# Recognition of a pentatricopeptide repeat protein by a helical minibinder

The surface covered by this minibinder is built largely from helices, with aliphatic and aromatic side chains interspersed with charged ones. It belongs to a pentatricopeptide repeat-containing protein from sugar maple, Acer saccharum, and the sequence shown may be a single domain of that protein.

Target sequence: MISGYVENGKFFEAEELFDHMPHNSKNAIVITSMMTGYCKEGMLDNARVLFEGIQCKDRVSFNAMISGYAQNGVGEEALRLYSNMHKIGLQADDATLVSVFTARSSLESLEKGRQDHVFVIRNGFNYNECICM

The binder has 76 residues, arranged as two helices joined by a loop.

Starting binder sequence: SPSREEITRRYVAEGERRAEMFARDIRGSLEDARKAYEEKGDEEIAEGYVGLAELLVKAAEKNAKRLLRDYERALQ

This is the structural model for those sequences.
Amino acid sequence: MISGYVENGKFFEAEELFDHMPHNSKNAIVITSMMTGYCKEGMLDNARVLFEGIQCKDRVSFNAMISGYAQNGVGEEALRLYSNMHKIGLQADDATLVSVFTARSSLESLEKGRQDHVFVIRNGFNYNECICM
Amino acid sequence: SPSREEITRRYVAEGERRAEMFARDIRGSLEDARKAYEEKGDEEIAEGYVGLAELLVKAAEKNAKRLLRDYERALQ
Repeated sequence: MISGYVENGKFFEAEELFDHMPHNSKNAIVITSMMTGYCKEGMLDNARVLFEGIQCKDRVSFNAMISGYAQNGVGEEALRLYSNMHKIGLQADDATLVSVFTARSSLESLEKGRQDHVFVIRNGFNYNECICM
Repeated sequence: SPSREEITRRYVAEGERRAEMFARDIRGSLEDARKAYEEKGDEEIAEGYVGLAELLVKAAEKNAKRLLRDYERALQ
């Protein structure tokens, strides 16, 4: 499983598995998992090539690439990609917001305080538990 | 257990805190849009920042609705 290898830092195992897959088995889910792997390794050109090859790009693939750019210090490219996503009519979701917000934060060189904003923005997870204390 | 008045006070305070945070982020994103357009001439990036501001408005509305539901649940 490519996503499992990527999550566990086994990038070369993930890439070997991906390269040996038949082309018709490389659906958007598999490709997006490998894109995430490339982004974690800082190999953004490889990730972009995979992204451009997705025939019917969806919200998940855009979010992964935007997040990858943001985490690698190229936040302006993340914002360009988000602008493109909007132009083609793909509706943003909470994951899109987190990715684009992260891109903006990296461009401002903001510190750890933005992590708290991301948690709140990610739809206010379980705040009732903290408040009821 | 806390009184209903105490619960209300805590949730009102949290709502004010979140509203202020979203307002700052929205204004910041719009200022970044202005800079991208006027200082760099980068309309595409500016559109990205405007889009982020729009997403933040929607997130603030969604967050407020969730906070209200959590408040109502806490009063039960």

All structures and binding effects here are model predictions, and experiments might show otherwise.

At the outset, the binder's first helix lies against the target's Phe101, His117 and Val120. Its loop and the beginning of its second helix meet the target's Arg80, and that helix continues past Leu97 toward Gly124. Each design is made from, and compared with, the best one so far, called the template. Mutations are always in the binder, and every residue named here with a number of 76 or above belongs to the target.

## The second helix and its polar contacts

The first design changes glutamate 47 to leucine and leucine 55 to histidine. Glu47 hydrogen-bonds to the target's Ser83 and pairs with Lys87, while Leu55 rests against Tyr82, Ala92 and Leu97. Predicted binding is reduced. The binder cannot be placed reliably, so new contacts are unknown; the lost salt bridge or a polar ring on a nonpolar patch could be responsible.

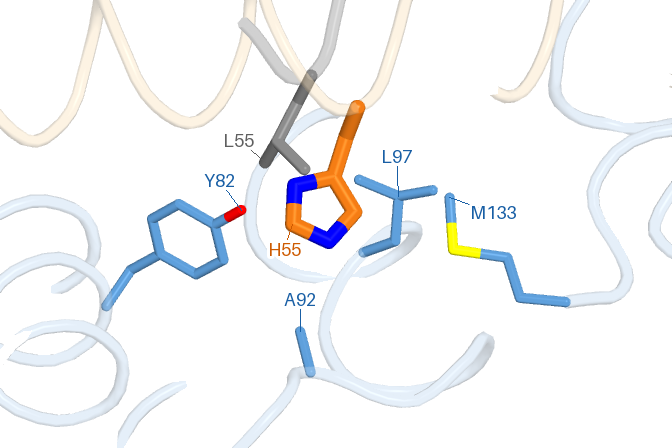
Leucine 55 to histidine, with the old side chain gray, the new one orange, and target residues including Tyr82, Ala92 and Leu97 blue. These views use one predicted model apiece and draw its polar contacts as dashes; the text counts only contacts that most of the models share.

Next come isoleucine 45 to methionine and asparagine 63 to serine. Ile45 lies against the target's Glu76, Leu79 and Arg80; Asn63 touches Gly124 and hydrogen-bonds to the Val120 backbone. This design is expected to be a weaker binder. No dependable arrangement emerges, and the effects of the two mutations cannot be separated.

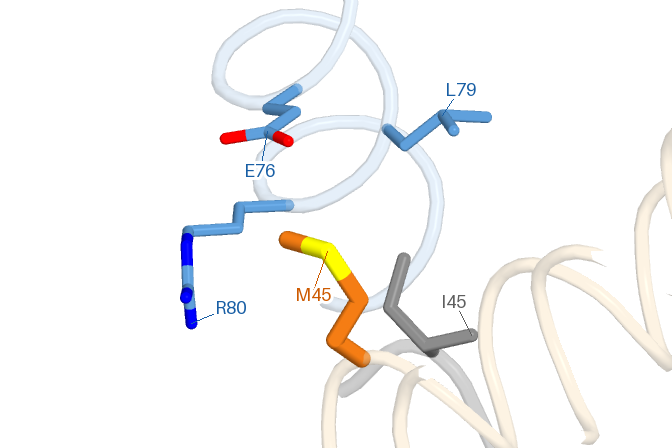
Isoleucine 45 to methionine, beside target Glu76, Leu79 and Arg80.

Glutamate 44 to glutamine neutralizes a side chain that forms salt bridges with the target's Arg80 and Lys87. By the model, the design is less likely to bind. Its position on the target is uncertain, but because glutamine nearly preserves the shape, the missing charge is the probable cause.

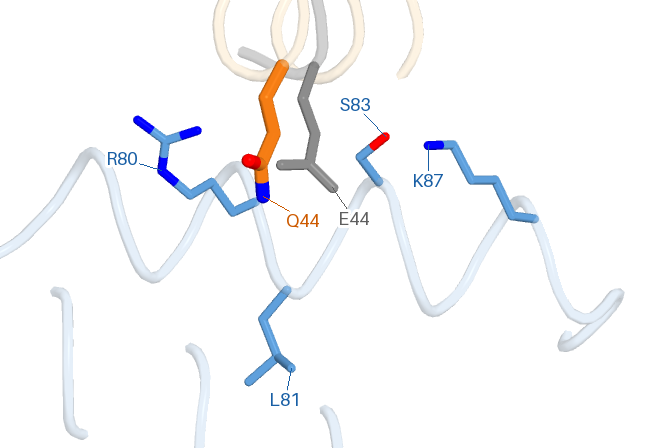
Glutamate 44 to glutamine, overlaid on the template's pose near target Arg80, Ser83 and Lys87.

## Along the middle of the second helix

Leucine 55 to tryptophan is combined with asparagine 63 to serine. The leucine contacts the target's Tyr82, Ala92 and Leu97, and the asparagine bonds to the Val120 backbone. The modelled interaction gets stronger, and this design becomes the template.

The binder shifts, with Trp55 lying against the target's Leu97, Val98, Ile121 and Phe125 and hydrogen-bonding to Asp94. Ser63 only grazes the surface, while the binder's Tyr49 gains a hydrogen bond to Glu76 and its Leu52 leaves Val100, Phe101 and Arg104. An indole, with its broad face and NH donor, plausibly suits a hydrophobic patch beside an acid, although this pair of mutations cannot establish that alone.

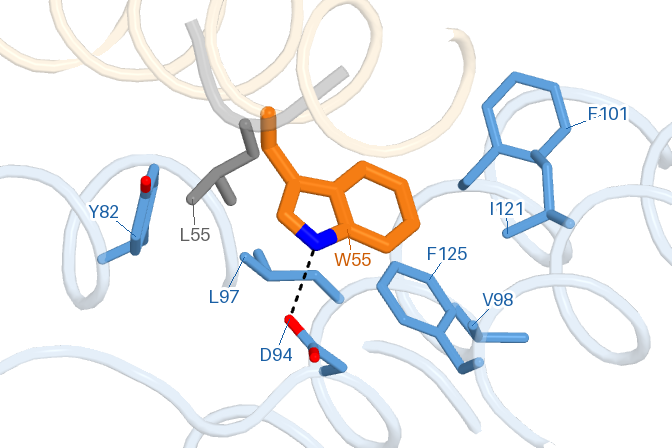
Leucine 55 to tryptophan, among target Asp94, Leu97, Val98, Ile121 and Phe125.

Another design changes lysine 62 to proline and glutamate 72 to arginine. Lys62 pairs with the target's Asp94 and touches Phe125 and Tyr127; Glu72 has no persistent partner. Predicted binding is essentially unchanged, and the template stays. Pro62 meets Gly124 and Phe125, and the binder's Leu52 and Trp55 reach Phe101, perhaps offsetting the lost salt bridge and proline's usual cost in a helix.

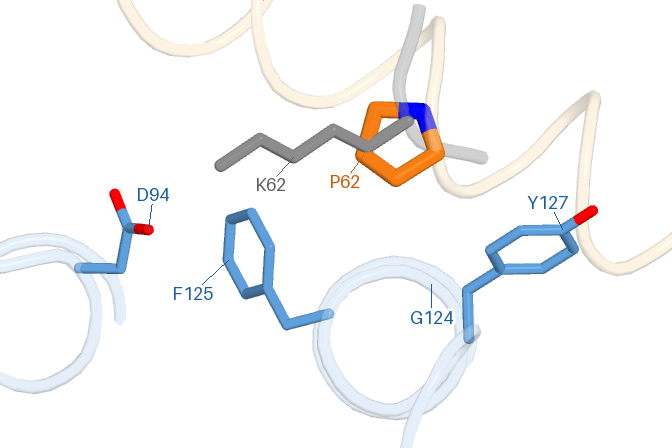
Lysine 62 to proline, near target Asp94, Gly124, Phe125 and Tyr127.

Glycine 51 to leucine adds a side chain where the binder only brushes the target's Tyr82. The mutation is expected to enhance affinity greatly and is carried forward. Leu51 sits against the rings of Tyr82 and His86, while the binder's Lys62 loses its salt bridge to Asp94. Leucine probably fills space that glycine leaves empty, and it may also steady the helix.

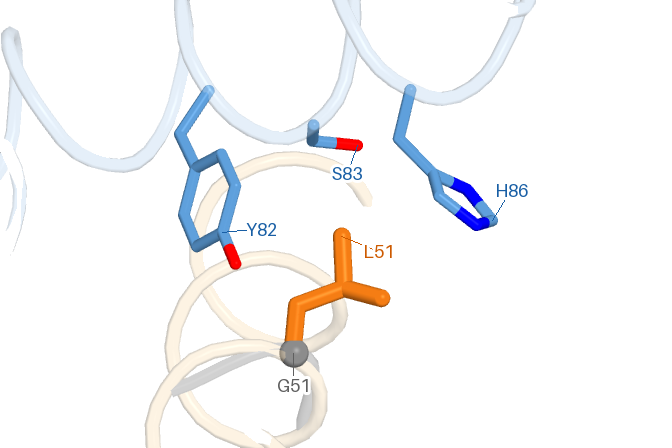
Glycine 51 to leucine, beside target Tyr82, Ser83 and His86.

## Flanking charges and neighboring packing sites

Aspartate 32 to lysine is tried with lysine 62 to tyrosine. Asp32 forms a salt bridge with the target's Arg104, and Lys62 now rests on Gly124 and Phe125. The model finds this design far less likely to bind and gives it no trustworthy placement. Repulsion between Lys32 and Arg104 is a reasonable suspect, but the tyrosine may contribute.

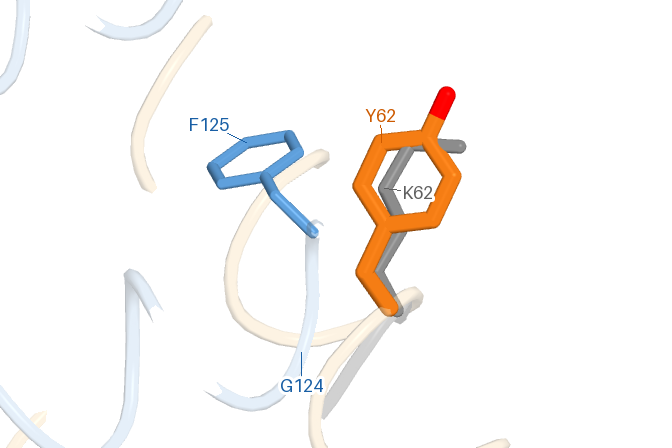
Lysine 62 to tyrosine, overlaid on the template's pose by target Gly124 and Phe125.

Leucine 52 to valine shortens a side chain touching the target's Leu79, while arginine 73 to methionine replaces one with no lasting contact. The modelled interaction gets weaker. Val52 meets Tyr82 instead, Met73 skims Cys130, and the binder's Tyr49 loses its hydrogen bond to Glu76. Valine's shorter reach may matter, though it is not tested alone.

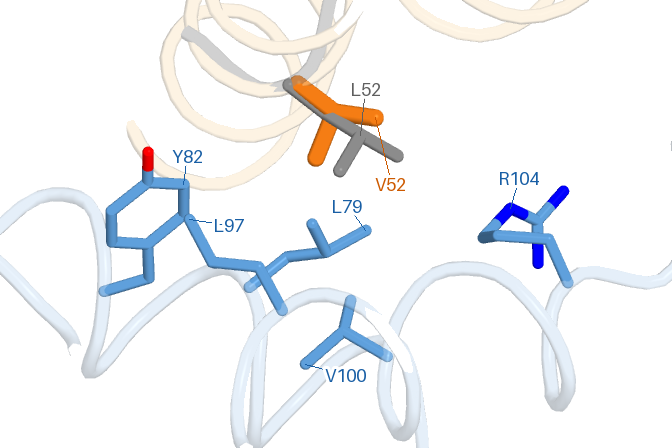
Leucine 52 to valine, with target Leu79, Tyr82 and Leu97.

The next pair is glutamate 47 to lysine and aspartate 70 to glutamate. Glu47 engages the target's Ser83 and Lys87, whereas Asp70 makes no regular contact. Predicted binding stays about level, and neither mutation is kept. Lys47 still touches Ser83 and hydrogen-bonds to His86, and Glu70 reaches Ile131; these contacts may compensate for the lost salt bridge.

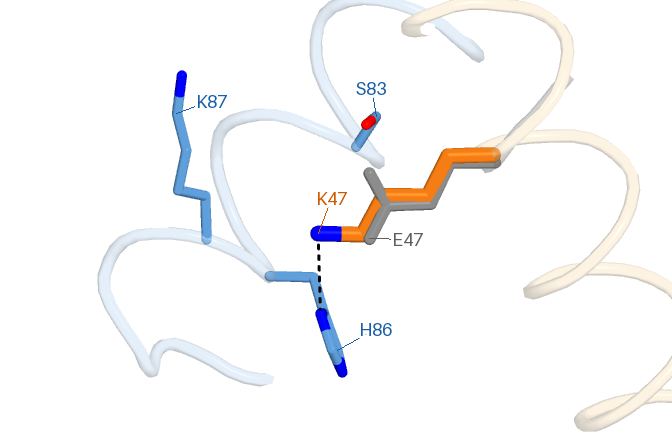
Glutamate 47 to lysine, near target Ser83, His86 and Lys87.

Leucine 56 to phenylalanine comes with arginine 73 to phenylalanine. Leu56 leans on the target's Phe101, and Arg73 has no settled partner. A weaker binder is expected. Phe56 keeps the same neighbor and Phe73 finds none, while the binder's Phe22 and Asp25 lose their packing against His117. The larger ring at position 56 may be nudging the first helix away.

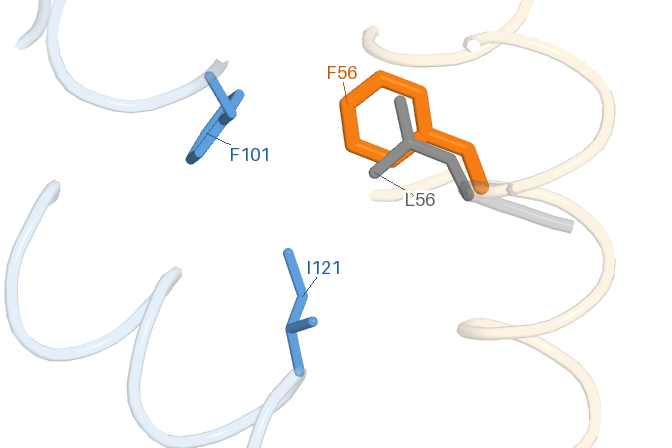
Leucine 56 to phenylalanine, beside target Phe101 and Ile121.

Arginine 66 to threonine replaces a residue that hydrogen-bonds to the backbone of the target's Asn123 and lies against Tyr127. Expected affinity hardly moves, and the template keeps arginine. Thr66 makes only glancing contact with Asn123, Gly124 and Tyr127, suggesting that the arginine's interactions contribute little overall.

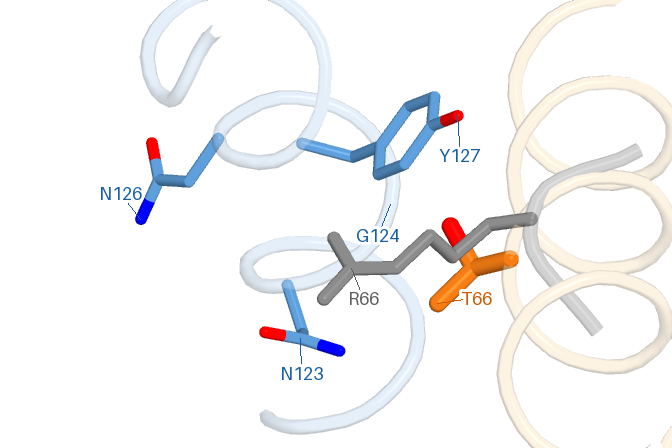
Arginine 66 to threonine, near target Asn123, Gly124 and Tyr127.

## The hydrophobic patch and the first helix

Tryptophan 55 to valine puts a small, branched residue in place of the ring spanning the target's Asp94, Leu97, Val98, Ile121 and Phe125. Predicted binding is sharply reduced. The model settles on no reliable complex; valine is presumably too short to cover the patch, and its side chain cannot donate a hydrogen bond.

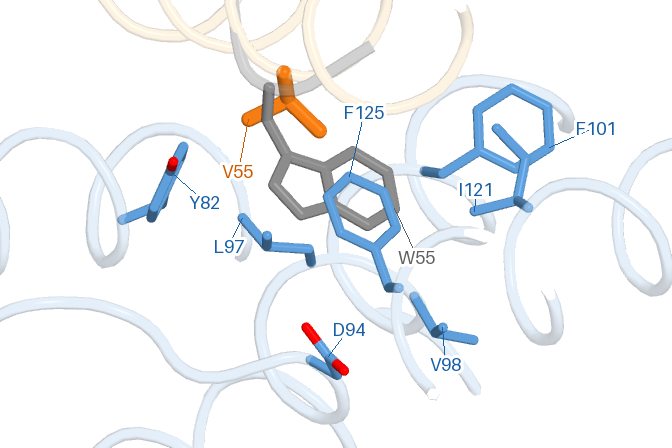
Tryptophan 55 to valine, among target Asp94, Leu97, Val98, Ile121 and Phe125.

On the first helix, phenylalanine 22 to tyrosine adds a hydroxyl to a ring touching the target's His117, Val120 and Ile121. The design is about as likely to bind, by the model, and is not adopted. Tyr22 keeps the same neighbors, so either ring seems to serve.

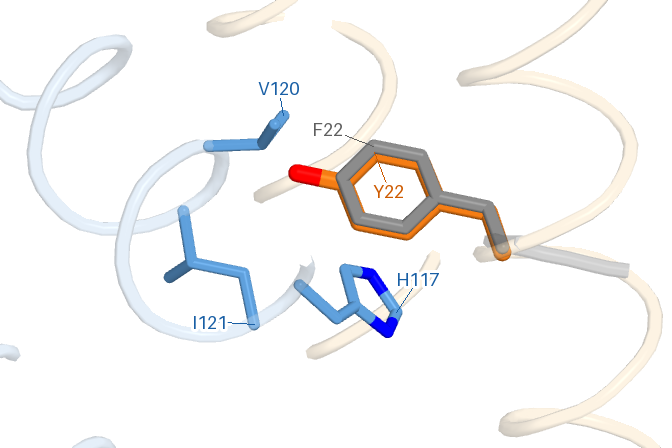
Phenylalanine 22 to tyrosine, beside target His117, Val120 and Ile121.

Arginine 18 to glutamate reverses the charge of a residue resting on the target's Val120. The modelled interaction is much the same, leaving the template in place. Glu18 also rests on Val120, which suggests that this contact depends on the side chain's carbon atoms more than on its charge.

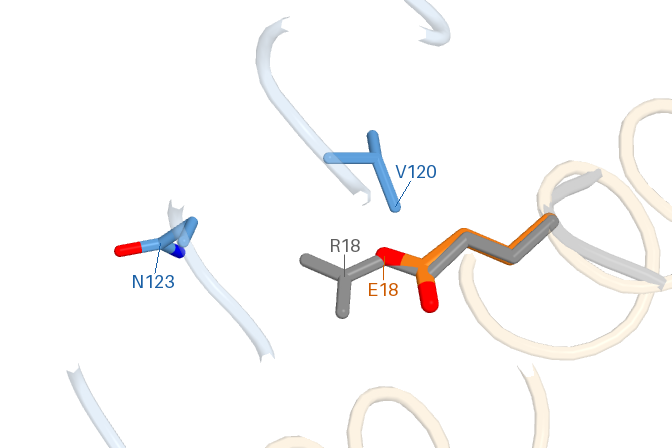
Arginine 18 to glutamate, near target Val120 and Asn123.

Tryptophan 55 to leucine restores the starting residue where the indole bonds to the target's Asp94 and covers the adjacent hydrophobic patch. The result is expected to be a much weaker binder. Leu55 returns to Tyr82, Ala92 and Leu97, giving up Asp94, Val98, Ile121 and Phe125. Since Ser63 remains, this reversal supports tryptophan as the source of the earlier joint gain.

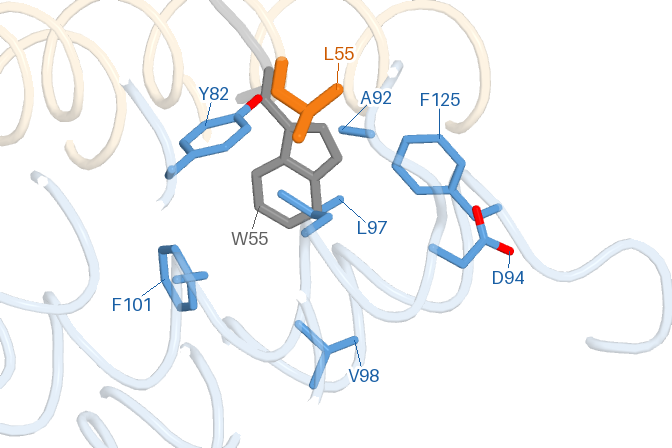
Tryptophan 55 to leucine, with target Tyr82, Ala92, Asp94 and Leu97.

Serine 29 to aspartate introduces an acid at a position that scarcely reaches the target's Arg104. The mutation is expected to reduce affinity greatly. Asp29 forms a salt bridge with Arg104 but also approaches the like-charged Glu108. The binder shifts, and its Arg17, Arg18 and Met21 lose contact with Asp116, Val120 and His117, respectively. Repulsion and displacement probably outweigh the new pairing.

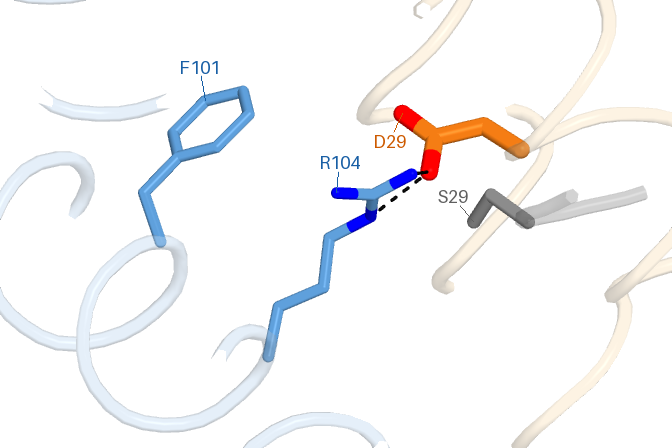
Serine 29 to aspartate, beside target Phe101 and Arg104.

## Outer positions and the contact face

Tyrosine 37 to lysine and leucine 68 to arginine alter two residues with no sustained target contact. Predicted binding is improved, and both mutations enter the template. Neither new residue engages the target steadily, so the contacts do not explain the gain. Charged side chains may simply suit these positions better than hydrophobic ones.

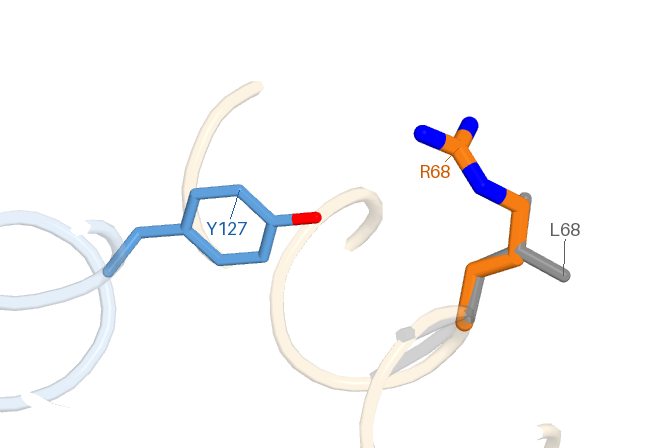
Leucine 68 to arginine, shown with target Tyr127.

Tryptophan 55 to methionine substitutes a flexible chain for the ring contacting the target's Asp94, Leu97, Val98, Ile121 and Phe125. The modelled interaction gets far weaker. Met55 reaches only Ala92 and Leu97, and the binder's Leu52 and Leu56 lose their hold on Leu79 and Phe101. As with valine and leucine, hydrophobicity alone seems unable to replace the indole's breadth and hydrogen bond.

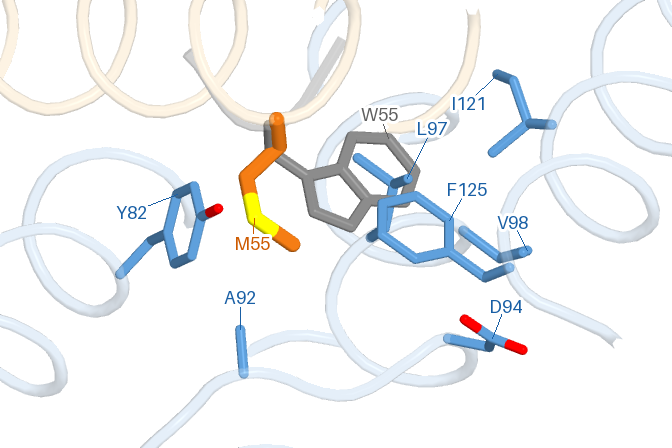
Tryptophan 55 to methionine, among target Ala92, Asp94, Leu97 and Phe125.

Arginine 24 to threonine accompanies isoleucine 45 to glutamate. Arg24 has no consistent target partner, while Ile45 lies against Glu76 and Arg80. Binding becomes much less likely, by the model, and no credible pose results. An acid beside the target's Glu76 could be repelled, though a contribution from Thr24 cannot be excluded.

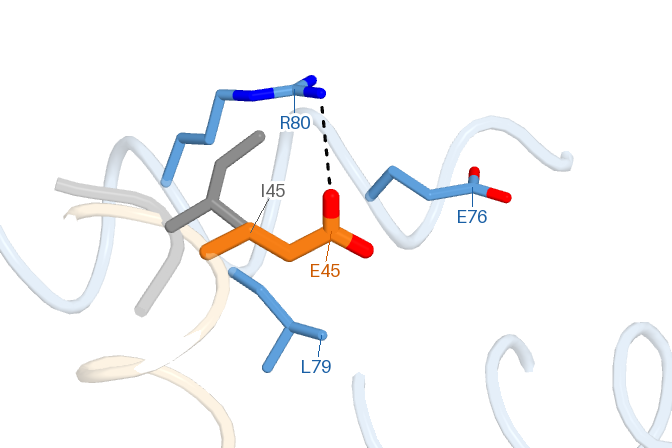
Isoleucine 45 to glutamate, near target Glu76, Leu79 and Arg80.

## The interface as a whole

The best design overall carries tyrosine 37 to lysine, glycine 51 to leucine, leucine 55 to tryptophan, asparagine 63 to serine and leucine 68 to arginine. Its interface is confidently modelled, and it is expected to be a far stronger binder than the starting design.

Final binder sequence: SPSREEITRRYVAEGERRAEMFARDIRGSLEDARKAKEEKGDEEIAEGYVLLAEWLVKAAEKSAKRLRRDYERALQ

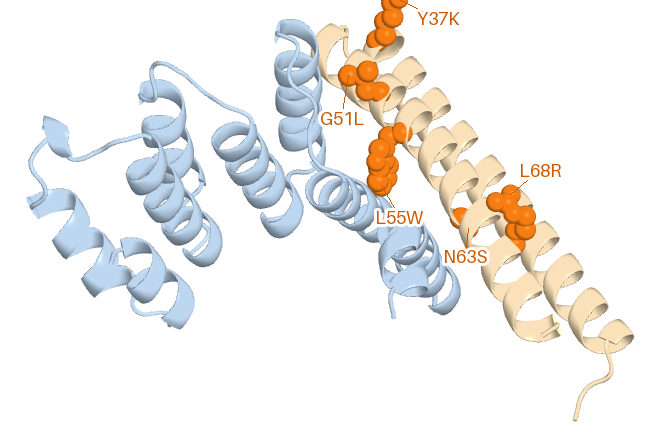
The final complex, with the target pale blue, the binder pale orange and side chains that differ from the start as orange spheres.

The predictions most clearly favor two features of the second helix. Tryptophan at position 55 covers the target's Leu97, Val98, Ile121 and Phe125 while bonding to Asp94, and leucine at position 51 supplies nonpolar bulk against Tyr82 and His86. They also favor an acid at position 44, facing Arg80.

Evidence from paired mutations more tentatively supports keeping the binder's aliphatic Ile45, Leu52 and Leu56, its Asp32 opposite Arg104, and the combination of Lys37 and Arg68 away from the contacts. Position 22 accepts phenylalanine or tyrosine, and positions 18 and 66 tolerate quite different side chains.

The predictions disfavor smaller residues at position 55 and an acid at position 29, near the target's Glu108. Less certainly, they also disfavor a positive charge facing Arg104 or a negative one beside Glu76.